# Nanobody changes against a Muribaculaceae C_GCAxxG_C_C family protein

The site on this target, a C_GCAxxG_C_C family protein from Muribaculaceae, posed a mixed chemical problem. Its helices presented several acidic side chains, while its loops offered glycines with exposed backbone, a tyrosine, a proline and a lysine. A binder had to cover this surface without stranding charges or hydrogen-bonding groups away from water.

The binder was a nanobody (VHH) of 121 residues. All structures and binding effects described here were computed, and none was measured.

Target sequence: MENMKYTLDQRVERARQLRAQGYNCAQCLLLSFDDIIEGDSRLLADISHGFGSGLGASGEICGAVTGSAMVLGLVHKDLPRPELYRHVREAVTAFDNLEGYTDCRDLKKEGGKPCIDLITDAVALLHNRLSAQDA

Starting nanobody: QVQLVESGGRLVQTGGSLRLSCAASGDTFSIIRIGWFRQAPGKEREFVAAIWMADGKTYYADSVAGRFTISRDNAKNTVALQMNSLKPEDTAIYYCAALASVSSRRRETYWGQGTQVTVSS

Folding the sequences together gives this model.
């Protein structure tokens, strides 16, 4: 498993700082794992940019969820497809169970969490998942 | 299924306090979030406060932040709304609502029948 350099608190704080700089949900999720993912950070930011607001503001799947899938794809690039898909599916399910929905349009209904809290929740879920796999 | 029953609504004076209660019954383990909403005469229903069951995090509408506190009593399957520094504009029917998992990826929102809160000047 990966040699994570950030603690959970450090990773959450990094995601908050990225959000304050104007990055969207997917960018914040992906770039907050820059200690363990391979790739040029500008390319990663560019590729994830279109996933914001549920895929270019279409209200579809939340960028915190798709950003998690991007991290898992990079971390698990050598796994067979069925195994990678299992990891992604489990991350999607954990987010869905915590938040109640995965689509941006549903998450933004009245009584939903602000996007920054959805991002930091997803960061924590993914951090803890990857940390447990190091054992 | 989930049933919700609100209680505690009454007439209070401006600046007063009031505690509402929401009792949940039925499939209470399926509840993801319980929230309070309110509807004043002639207005659309609006969000007031919510608590997520899994992580206990709470969220408030800007109009009530710092004045209202949502909390839960796990021993009685109840969620409470403590309302302080009440204003006439807080006058409304207050509804408890539960977002619940019905099955894999299916969600339903269950509503109580409401409790009237009236804040007099």
């Amino acid at each position: 498993m990966e040699n994570m350099k950030y603690t959970l608190d450090q990773r959450v704080e990094r995601a908050r700082q990225l959000r304050a700089q104007g990055y969207n949900c997917a960018q914040c999720l992906l770039l907050s794992f820059d200690d363990i993912i391979e790739g040029d950070s500008r390319l990663l930011a560019d590729i994830s940019h279109g996933f914001g607001s549920g895929l270019g503001a279409s209200g579809e799947i939340c960028g915190a969820v798709t950003g998690s899938a991007m991290v898992l794809g990079l971390v698990h690039k050598d796994l067979p497809r069925p195994e990678l898909y299992r990891h992604v599916r489990e991350a999607v399910t954990a987010f869905d169970n915590l938040e109640g929905y995965t689509d941006c349009r549903d998450l933004k209904k009245e009584g939903g969490k602000p996007c920054i809290d959805l991002i930091t929740d997803a960061v924590a879920l993914l951090h803890n998942r990857l940390s447990a796999q190091d054992a | 299924q989930v049933q919700l029953v609100e209680s505690g609504g009454r007439l209070v004076q401006t600046g007063g306090s009031l505690r509402l209660s929401c009792a949940a019954s039925g499939d209470t383990f399926s509840i993801i979030r319980i929230g309070w909403f309110r509807q004043a005469p002639g207005k659309e229903r609006e969000f007031v406060a919510a608590i997520w069951m899994a992580d206990g995090k709470t969220y408030y509408a800007d109009s009530v932040a710092g004045r209202f506190t949502i909390s839960r009593d796990n021993a009685k399957n109840t969620v409470a709304l403590q309302m302080n520094s009440l204003k006439p504009e807080d006058t409304a029917i207050y509804y408890c609502a539960a977002l619940a998992s019905v099955s894999s990826r299916r969600r339903e929102t269950y509503w109580g029948q409401g409790t009237q809160v009236t804040v007099s000047s």

Residues are numbered sequentially along each chain, not by an antibody scheme. In each round a script changed the best design so far, called the parent, and the variant was compared with it.

## Round 1: I32→H

The nanobody's I32, in CDR1, rested against the target's loop residue G100. For I32→H, predicted binding to the target was lower, and the starting design remained the parent.

H32 still lay against G100, and the nanobody's A54 came into contact with the target's L98. The imidazole made no hydrogen bond, so it may have paid for leaving water without finding a polar partner.

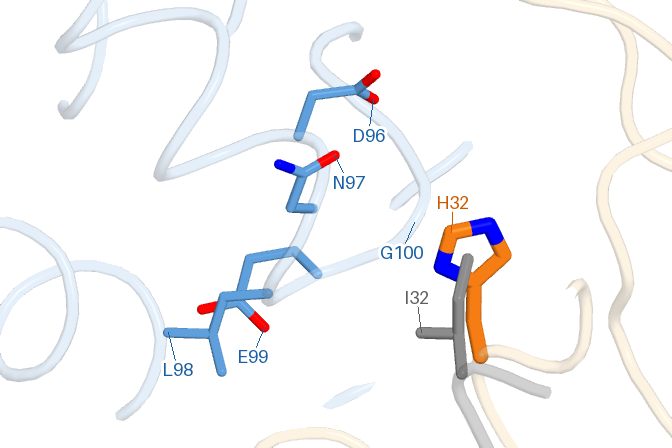
I32→H beside target residues N97, L98 and G100, with the old side chain gray, the new one orange and the target's residues blue. Each close-up shows one of several predicted models, with close polar atoms joined by dashes; the description keeps to bonds found in a majority of the models.

## Round 2: W52→Q/Y59→H

Both changes fell in CDR2, where the nanobody's W52 lay against the target's G112 and K113, and its Y59 covered the target's K113, P114 and D117. With W52→Q/Y59→H introduced, the predicted affinity fell sharply, and the pair was dropped.

The variant could not be placed reliably on the target. Swapping large aromatic side chains for smaller, more polar ones probably removed much of the cover around K113, although the blame could not be divided between them.

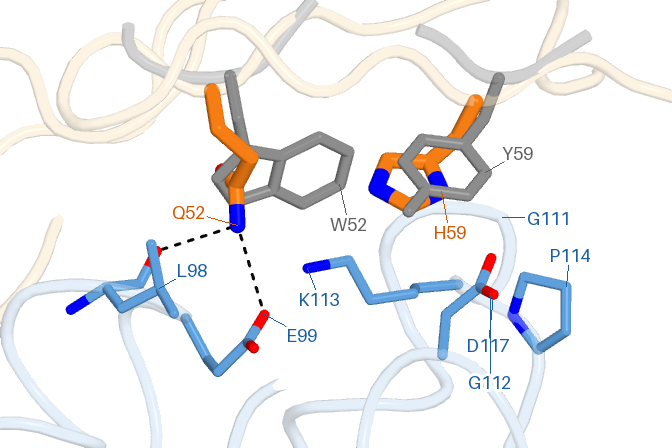
W52→Q/Y59→H with target residues G112, K113, P114 and D117.

## Round 3: W52→F

This round changed only the nanobody's W52, the indole against the target's G112 and K113. W52→F left the modelled hold on the target tighter, and the variant became the parent.

F52 contacted the target's E99 and K113, and the nanobody's R33 settled against the target's G111. A phenyl ring still offers a flat face to the aliphatic stems of glutamate and lysine, and its smaller size may have let the neighbouring loop sit closer.

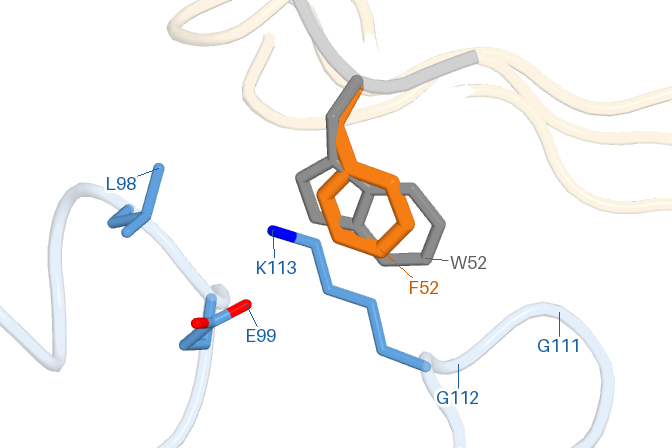
W52→F with target residues E99, G111, G112 and K113.

## Round 4: I32→H

The nanobody's I32, still touching the target's G100, was again replaced by histidine, now in the F52 parent. Put simply, I32→H was predicted to make this binder stick less tightly, and it was not kept.

This time H32 hydrogen-bonded to the backbone of the target's N97 and lay against N97 and G100, while the nanobody's A54 reached the target's L98. The contacts did not explain the loss, a reminder that an added hydrogen bond need not be a net gain.

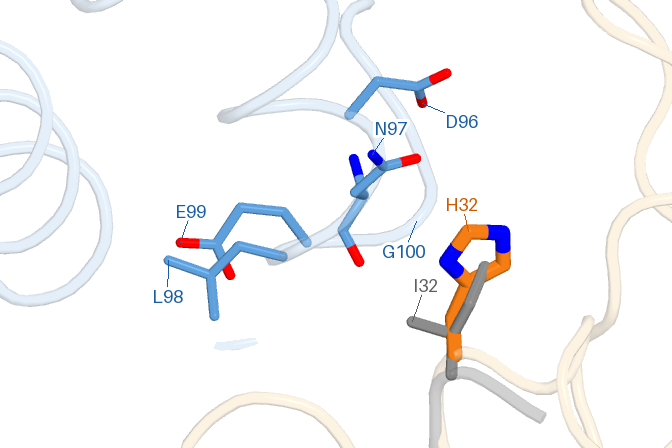
I32→H with target residues N97, L98 and G100.

## Round 5: I32→H/R107→K

The histidine at the nanobody's position 32, where isoleucine touched the target's G100, was paired with a change in CDR3. There R107 formed a salt bridge with the target's D96, hydrogen-bonded to the backbone of D96 and G100, and leaned on Y101. For I32→H/R107→K, computed binding was higher, and both changes were carried forward.

K107 kept the salt bridge, the bond to the G100 backbone and the contact with Y101, but not the bond to the D96 backbone. H32 engaged N97 and G100 as in round 4. The nanobody's A54 met the target's L98, and its L99 met the target's G100.

Since histidine alone had been unfavorable in this parent, the lysine evidently made the difference, perhaps by delivering the charge with less bulk. It was never tried without H32, so the two may have depended on each other.

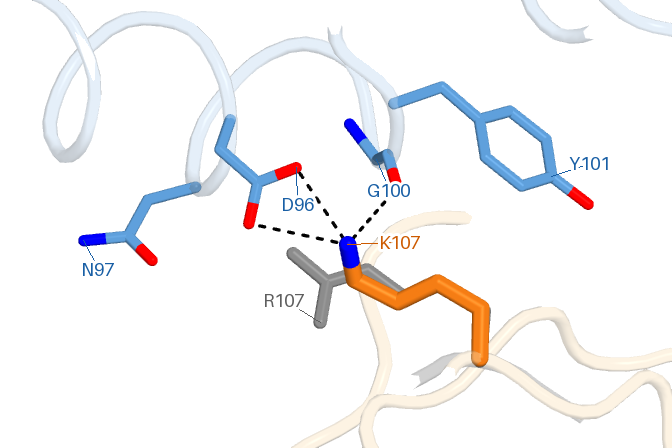
R107→K with target residues D96, G100 and Y101.

## Round 6: A54→L

The nanobody's A54, in CDR2, touched the target's L98 with its methyl group. With A54→L introduced, the predicted affinity rose, and this variant took over as the parent.

L54 lay against both N97 and L98 on the target helix. The longer side chain probably buried more nonpolar surface, since one leucine makes a natural partner for another.

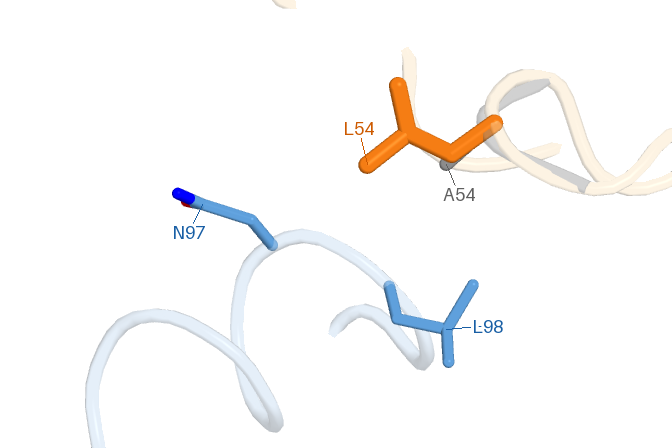
A54→L with target residues N97 and L98.

## Round 7: D55→I

The nanobody's D55, in CDR2, touched the target's L98 and formed a salt bridge with K113, but also sat near the like-charged D121. D55→I left the predicted hold on the target far looser, and the aspartate stayed.

No dependable binding pose emerged. Isoleucine would have removed the repulsion and could have suited L98, but it could not pair with K113. The salt bridge seems to have mattered more, though an altered CDR2 shape was also possible.

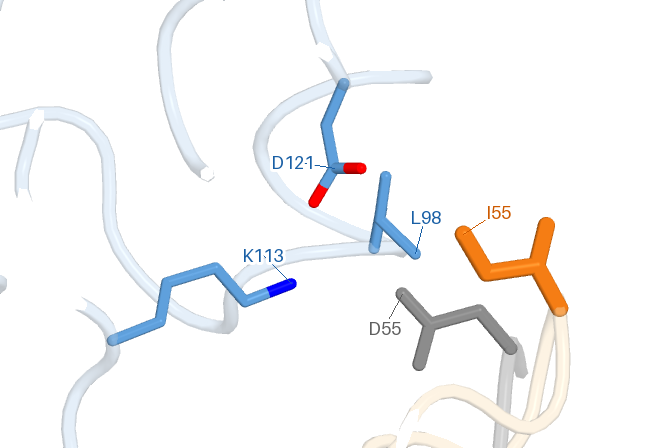
D55→I with target residues L98, K113 and D121.

## Round 8: Y59→W

In this parent, the nanobody's Y59 covered the target's K113, P114 and D117 and also hydrogen-bonded to D117. Y59→W was expected to make the binder stick much less tightly, and it was rejected.

W59 covered the same residues but made no hydrogen bond to D117. The nanobody's F52 lost touch with the target's G112, while its F37 picked up the target's E110. Tyrosine probably fitted because it combined a ring for the proline with a hydroxyl placed for the carboxylate, which the bulkier indole could not reproduce.

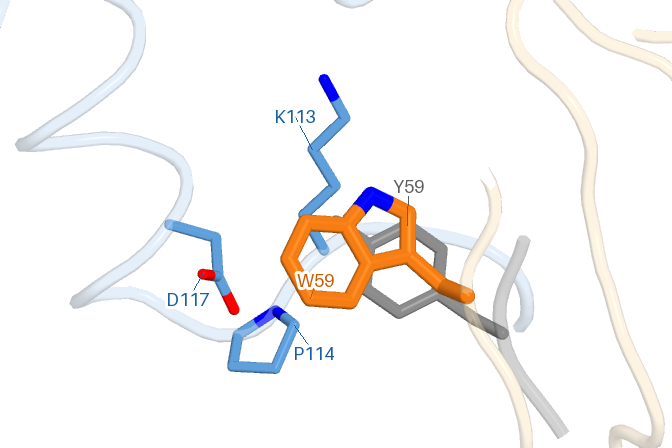
Y59→W with target residues K113, P114 and D117.

## Round 9: K107→I

The nanobody's K107 paired with the target's D96, hydrogen-bonded to the G100 backbone and rested on Y101. For K107→I, modelled binding was much lower, so lysine was retained.

I107 touched G100 and Y101, but the polar interactions were gone. The nanobody's H32 also let go of the target's N97, and its F52 of the target's E99, although its F37 gained the target's E110. A positive charge here, whether arginine or lysine, appeared to anchor this side of the interface.

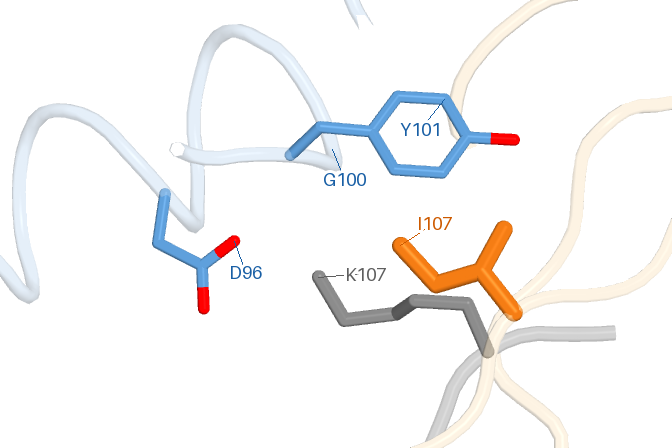
K107→I with target residues D96, G100 and Y101.

## Round 10: R33→H/G56→D

The nanobody's R33, in CDR1, lay against the target's G111 and hydrogen-bonded to its backbone, whereas its G56, in CDR2, had no consistent target contact. With R33→H/G56→D introduced, the computed affinity dropped steeply, and neither change was kept.

H33 only grazed the target's E99 and G111, and D56 found no stable partner. Histidine may have been too short to reach the backbone. Replacing a glycine could also have strained CDR2, and the pair did not separate these effects.

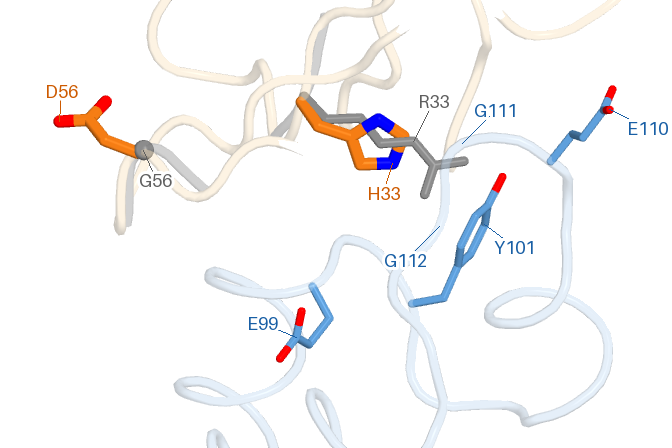
R33→H/G56→D with target residues E99, E110 and G111.

## Round 11: H32→R

The nanobody's H32 sat against the target's N97 and G100 and hydrogen-bonded to the N97 backbone. H32→R left the predicted hold about as it was, and the parent did not change.

R32 touched the same residues and also hydrogen-bonded to N97, while the nanobody's R33 lost its packing against the target's G111. With K107 present, this position seemed to accept polar side chains of quite different shape.

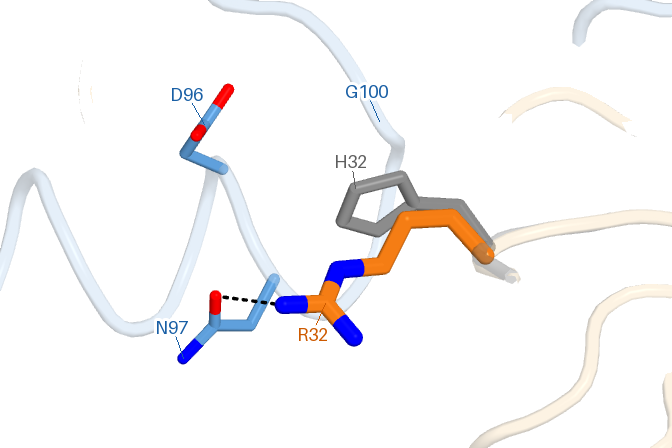
H32→R with target residues D96, N97 and G100.

## Round 12: A50→N/L54→D

In CDR2, the nanobody's A50 only brushed the target's G111, and its L54 lay against the target's N97 and L98. A50→N/L54→D was predicted to make the binder stick far less tightly, and the pair was discarded.

N50 packed against G111 and hydrogen-bonded to its backbone, but the nanobody's R33 no longer packed there. The nanobody's F37 and the backbone of its F47 gained contacts with the target's E110. D54 kept L98 but lost N97. A carboxylate beside a leucine was a plausible cost, as was crowding at G111, but neither change was tested alone.

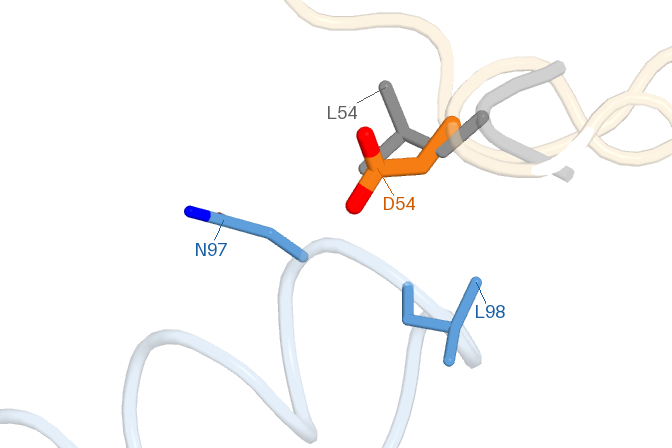
L54→D with target residues N97 and L98.

## Round 13: F52→L

The ring of the nanobody's F52 lay against the target's E99, G112 and K113 in this parent. For F52→L, predicted binding was far lower, and phenylalanine stayed.

The modelling did not settle on a trustworthy pose. Leucine is also hydrophobic, so the result suggested that this spot needed the breadth and flatness of an aromatic ring, which tryptophan had also supplied.

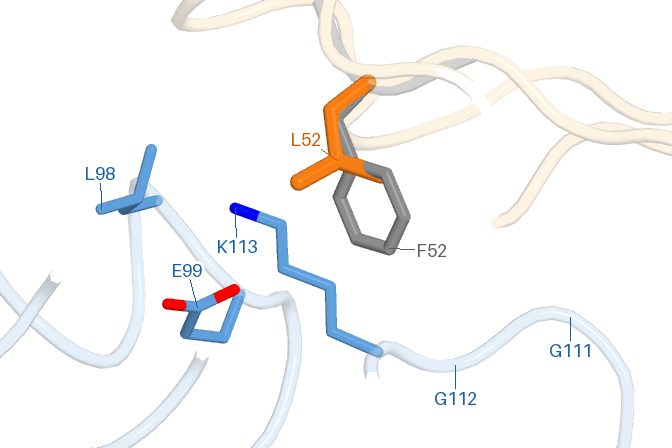
F52→L, laid onto the parent's pose, with target residues E99, G112 and K113.

## Round 14: F52→N/L54→V

The nanobody's F52 touched the target's E99, G112 and K113, and its L54 touched the target's N97 and L98. With F52→N/L54→V introduced, the modelled affinity fell a long way, and the parent was retained.

N52 hydrogen-bonded to the backbone of L98 and kept K113, but lost E99 and G112. V54 reached only L98, and the nanobody's K107 gained packing against the target's G100. Both replacements were smaller, and the new bond apparently could not make up for the surface they gave up together.

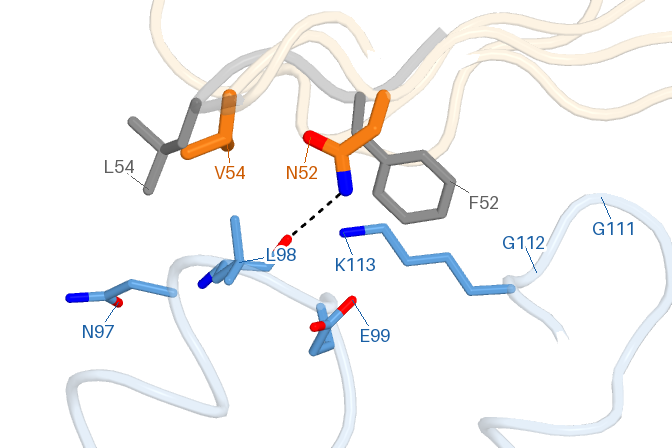
F52→N/L54→V with target residues N97, L98, E99, G112 and K113.

## Round 15: R33→F/F52→I

The nanobody's R33 touched and hydrogen-bonded to the target's G111, next to where its F52 met the target's E99, G112 and K113. R33→F/F52→I left the expected hold much looser, and the changes were set aside.

No credible complex was obtained. Phenylalanine at position 33 could not donate a side-chain hydrogen bond, and isoleucine at position 52 lacked a ring. Either might have accounted for the loss.

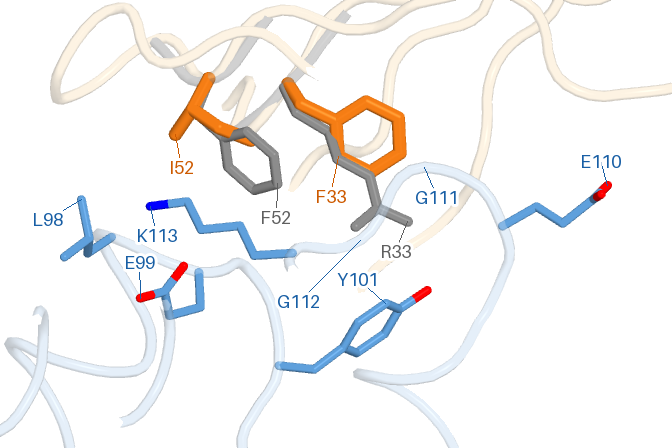
R33→F/F52→I, laid onto the parent's pose, with target residues E99, G111, G112 and K113.

## Round 16: F52→V/Y59→F

The nanobody's F52 and Y59 both contacted the target's K113, with F52 also on E99 and G112, and Y59 on P114 and hydrogen-bonded to D117. F52→V/Y59→F was predicted to make the binder stick much less tightly, and it was not adopted.

The variant's position on the target was too uncertain to read contacts from. Losing the ring at position 52 and the hydroxyl at position 59 fitted the earlier results, but their separate costs remained unknown.

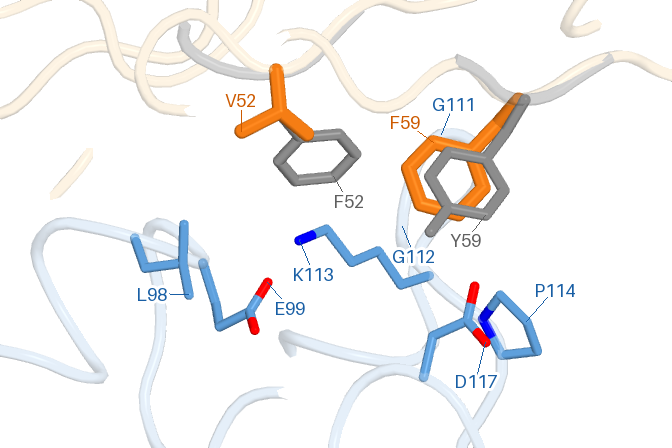
F52→V/Y59→F, laid onto the parent's pose, with target residues E99, K113, P114 and D117.

## The final design

The best design overall came from round 6 and carried I32→H/W52→F/A54→L/R107→K. It was predicted to bind far better than the starting nanobody, and its interface was modelled with confidence.

Final nanobody: QVQLVESGGRLVQTGGSLRLSCAASGDTFSIHRIGWFRQAPGKEREFVAAIFMLDGKTYYADSVAGRFTISRDNAKNTVALQMNSLKPEDTAIYYCAALASVSSRRKETYWGQGTQVTVSS

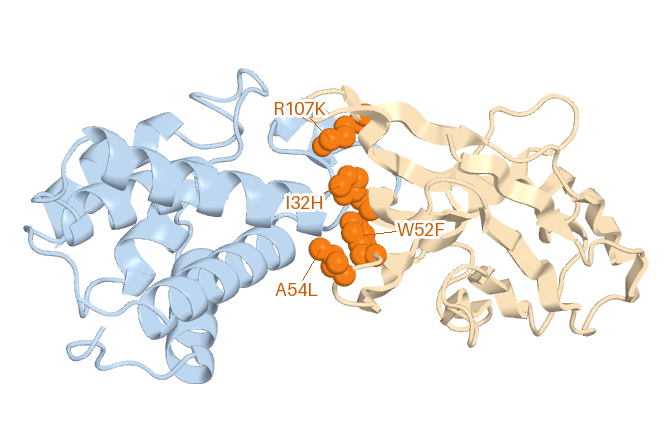
The whole final complex, with the target pale blue, the nanobody pale orange and the side chains that differ from the start as orange spheres.

## What this target wants from a binder

The predictions favored a CDR2 that surrounded the target's K113. That meant an aromatic ring at binder position 52, with phenylalanine preferred to tryptophan, an aspartate at 55 for the salt bridge, and a tyrosine at 59 to cover the target's P114 and bond to D117. At binder position 54, they favored leucine against the target's N97 and L98.

Facing the target's D96, they favored a positive charge at binder position 107, with lysine preferred when H32 was present. Position 32 then accepted histidine or arginine, though histidine had not helped alone. The binder's R33 seemed worth keeping for the target's G111 backbone, but it was only changed in pairs. The binder's F47, K57 and L99 also met the target, at E110 and G111, at D121, and at G100 and Y101 respectively, and went untested.

The predictions argued against nonaromatic residues at binder position 52, tryptophan at 59, and hydrophobic replacements for the salt bridges at 55 and 107. They also gave no support to trading established packing for a new backbone hydrogen bond.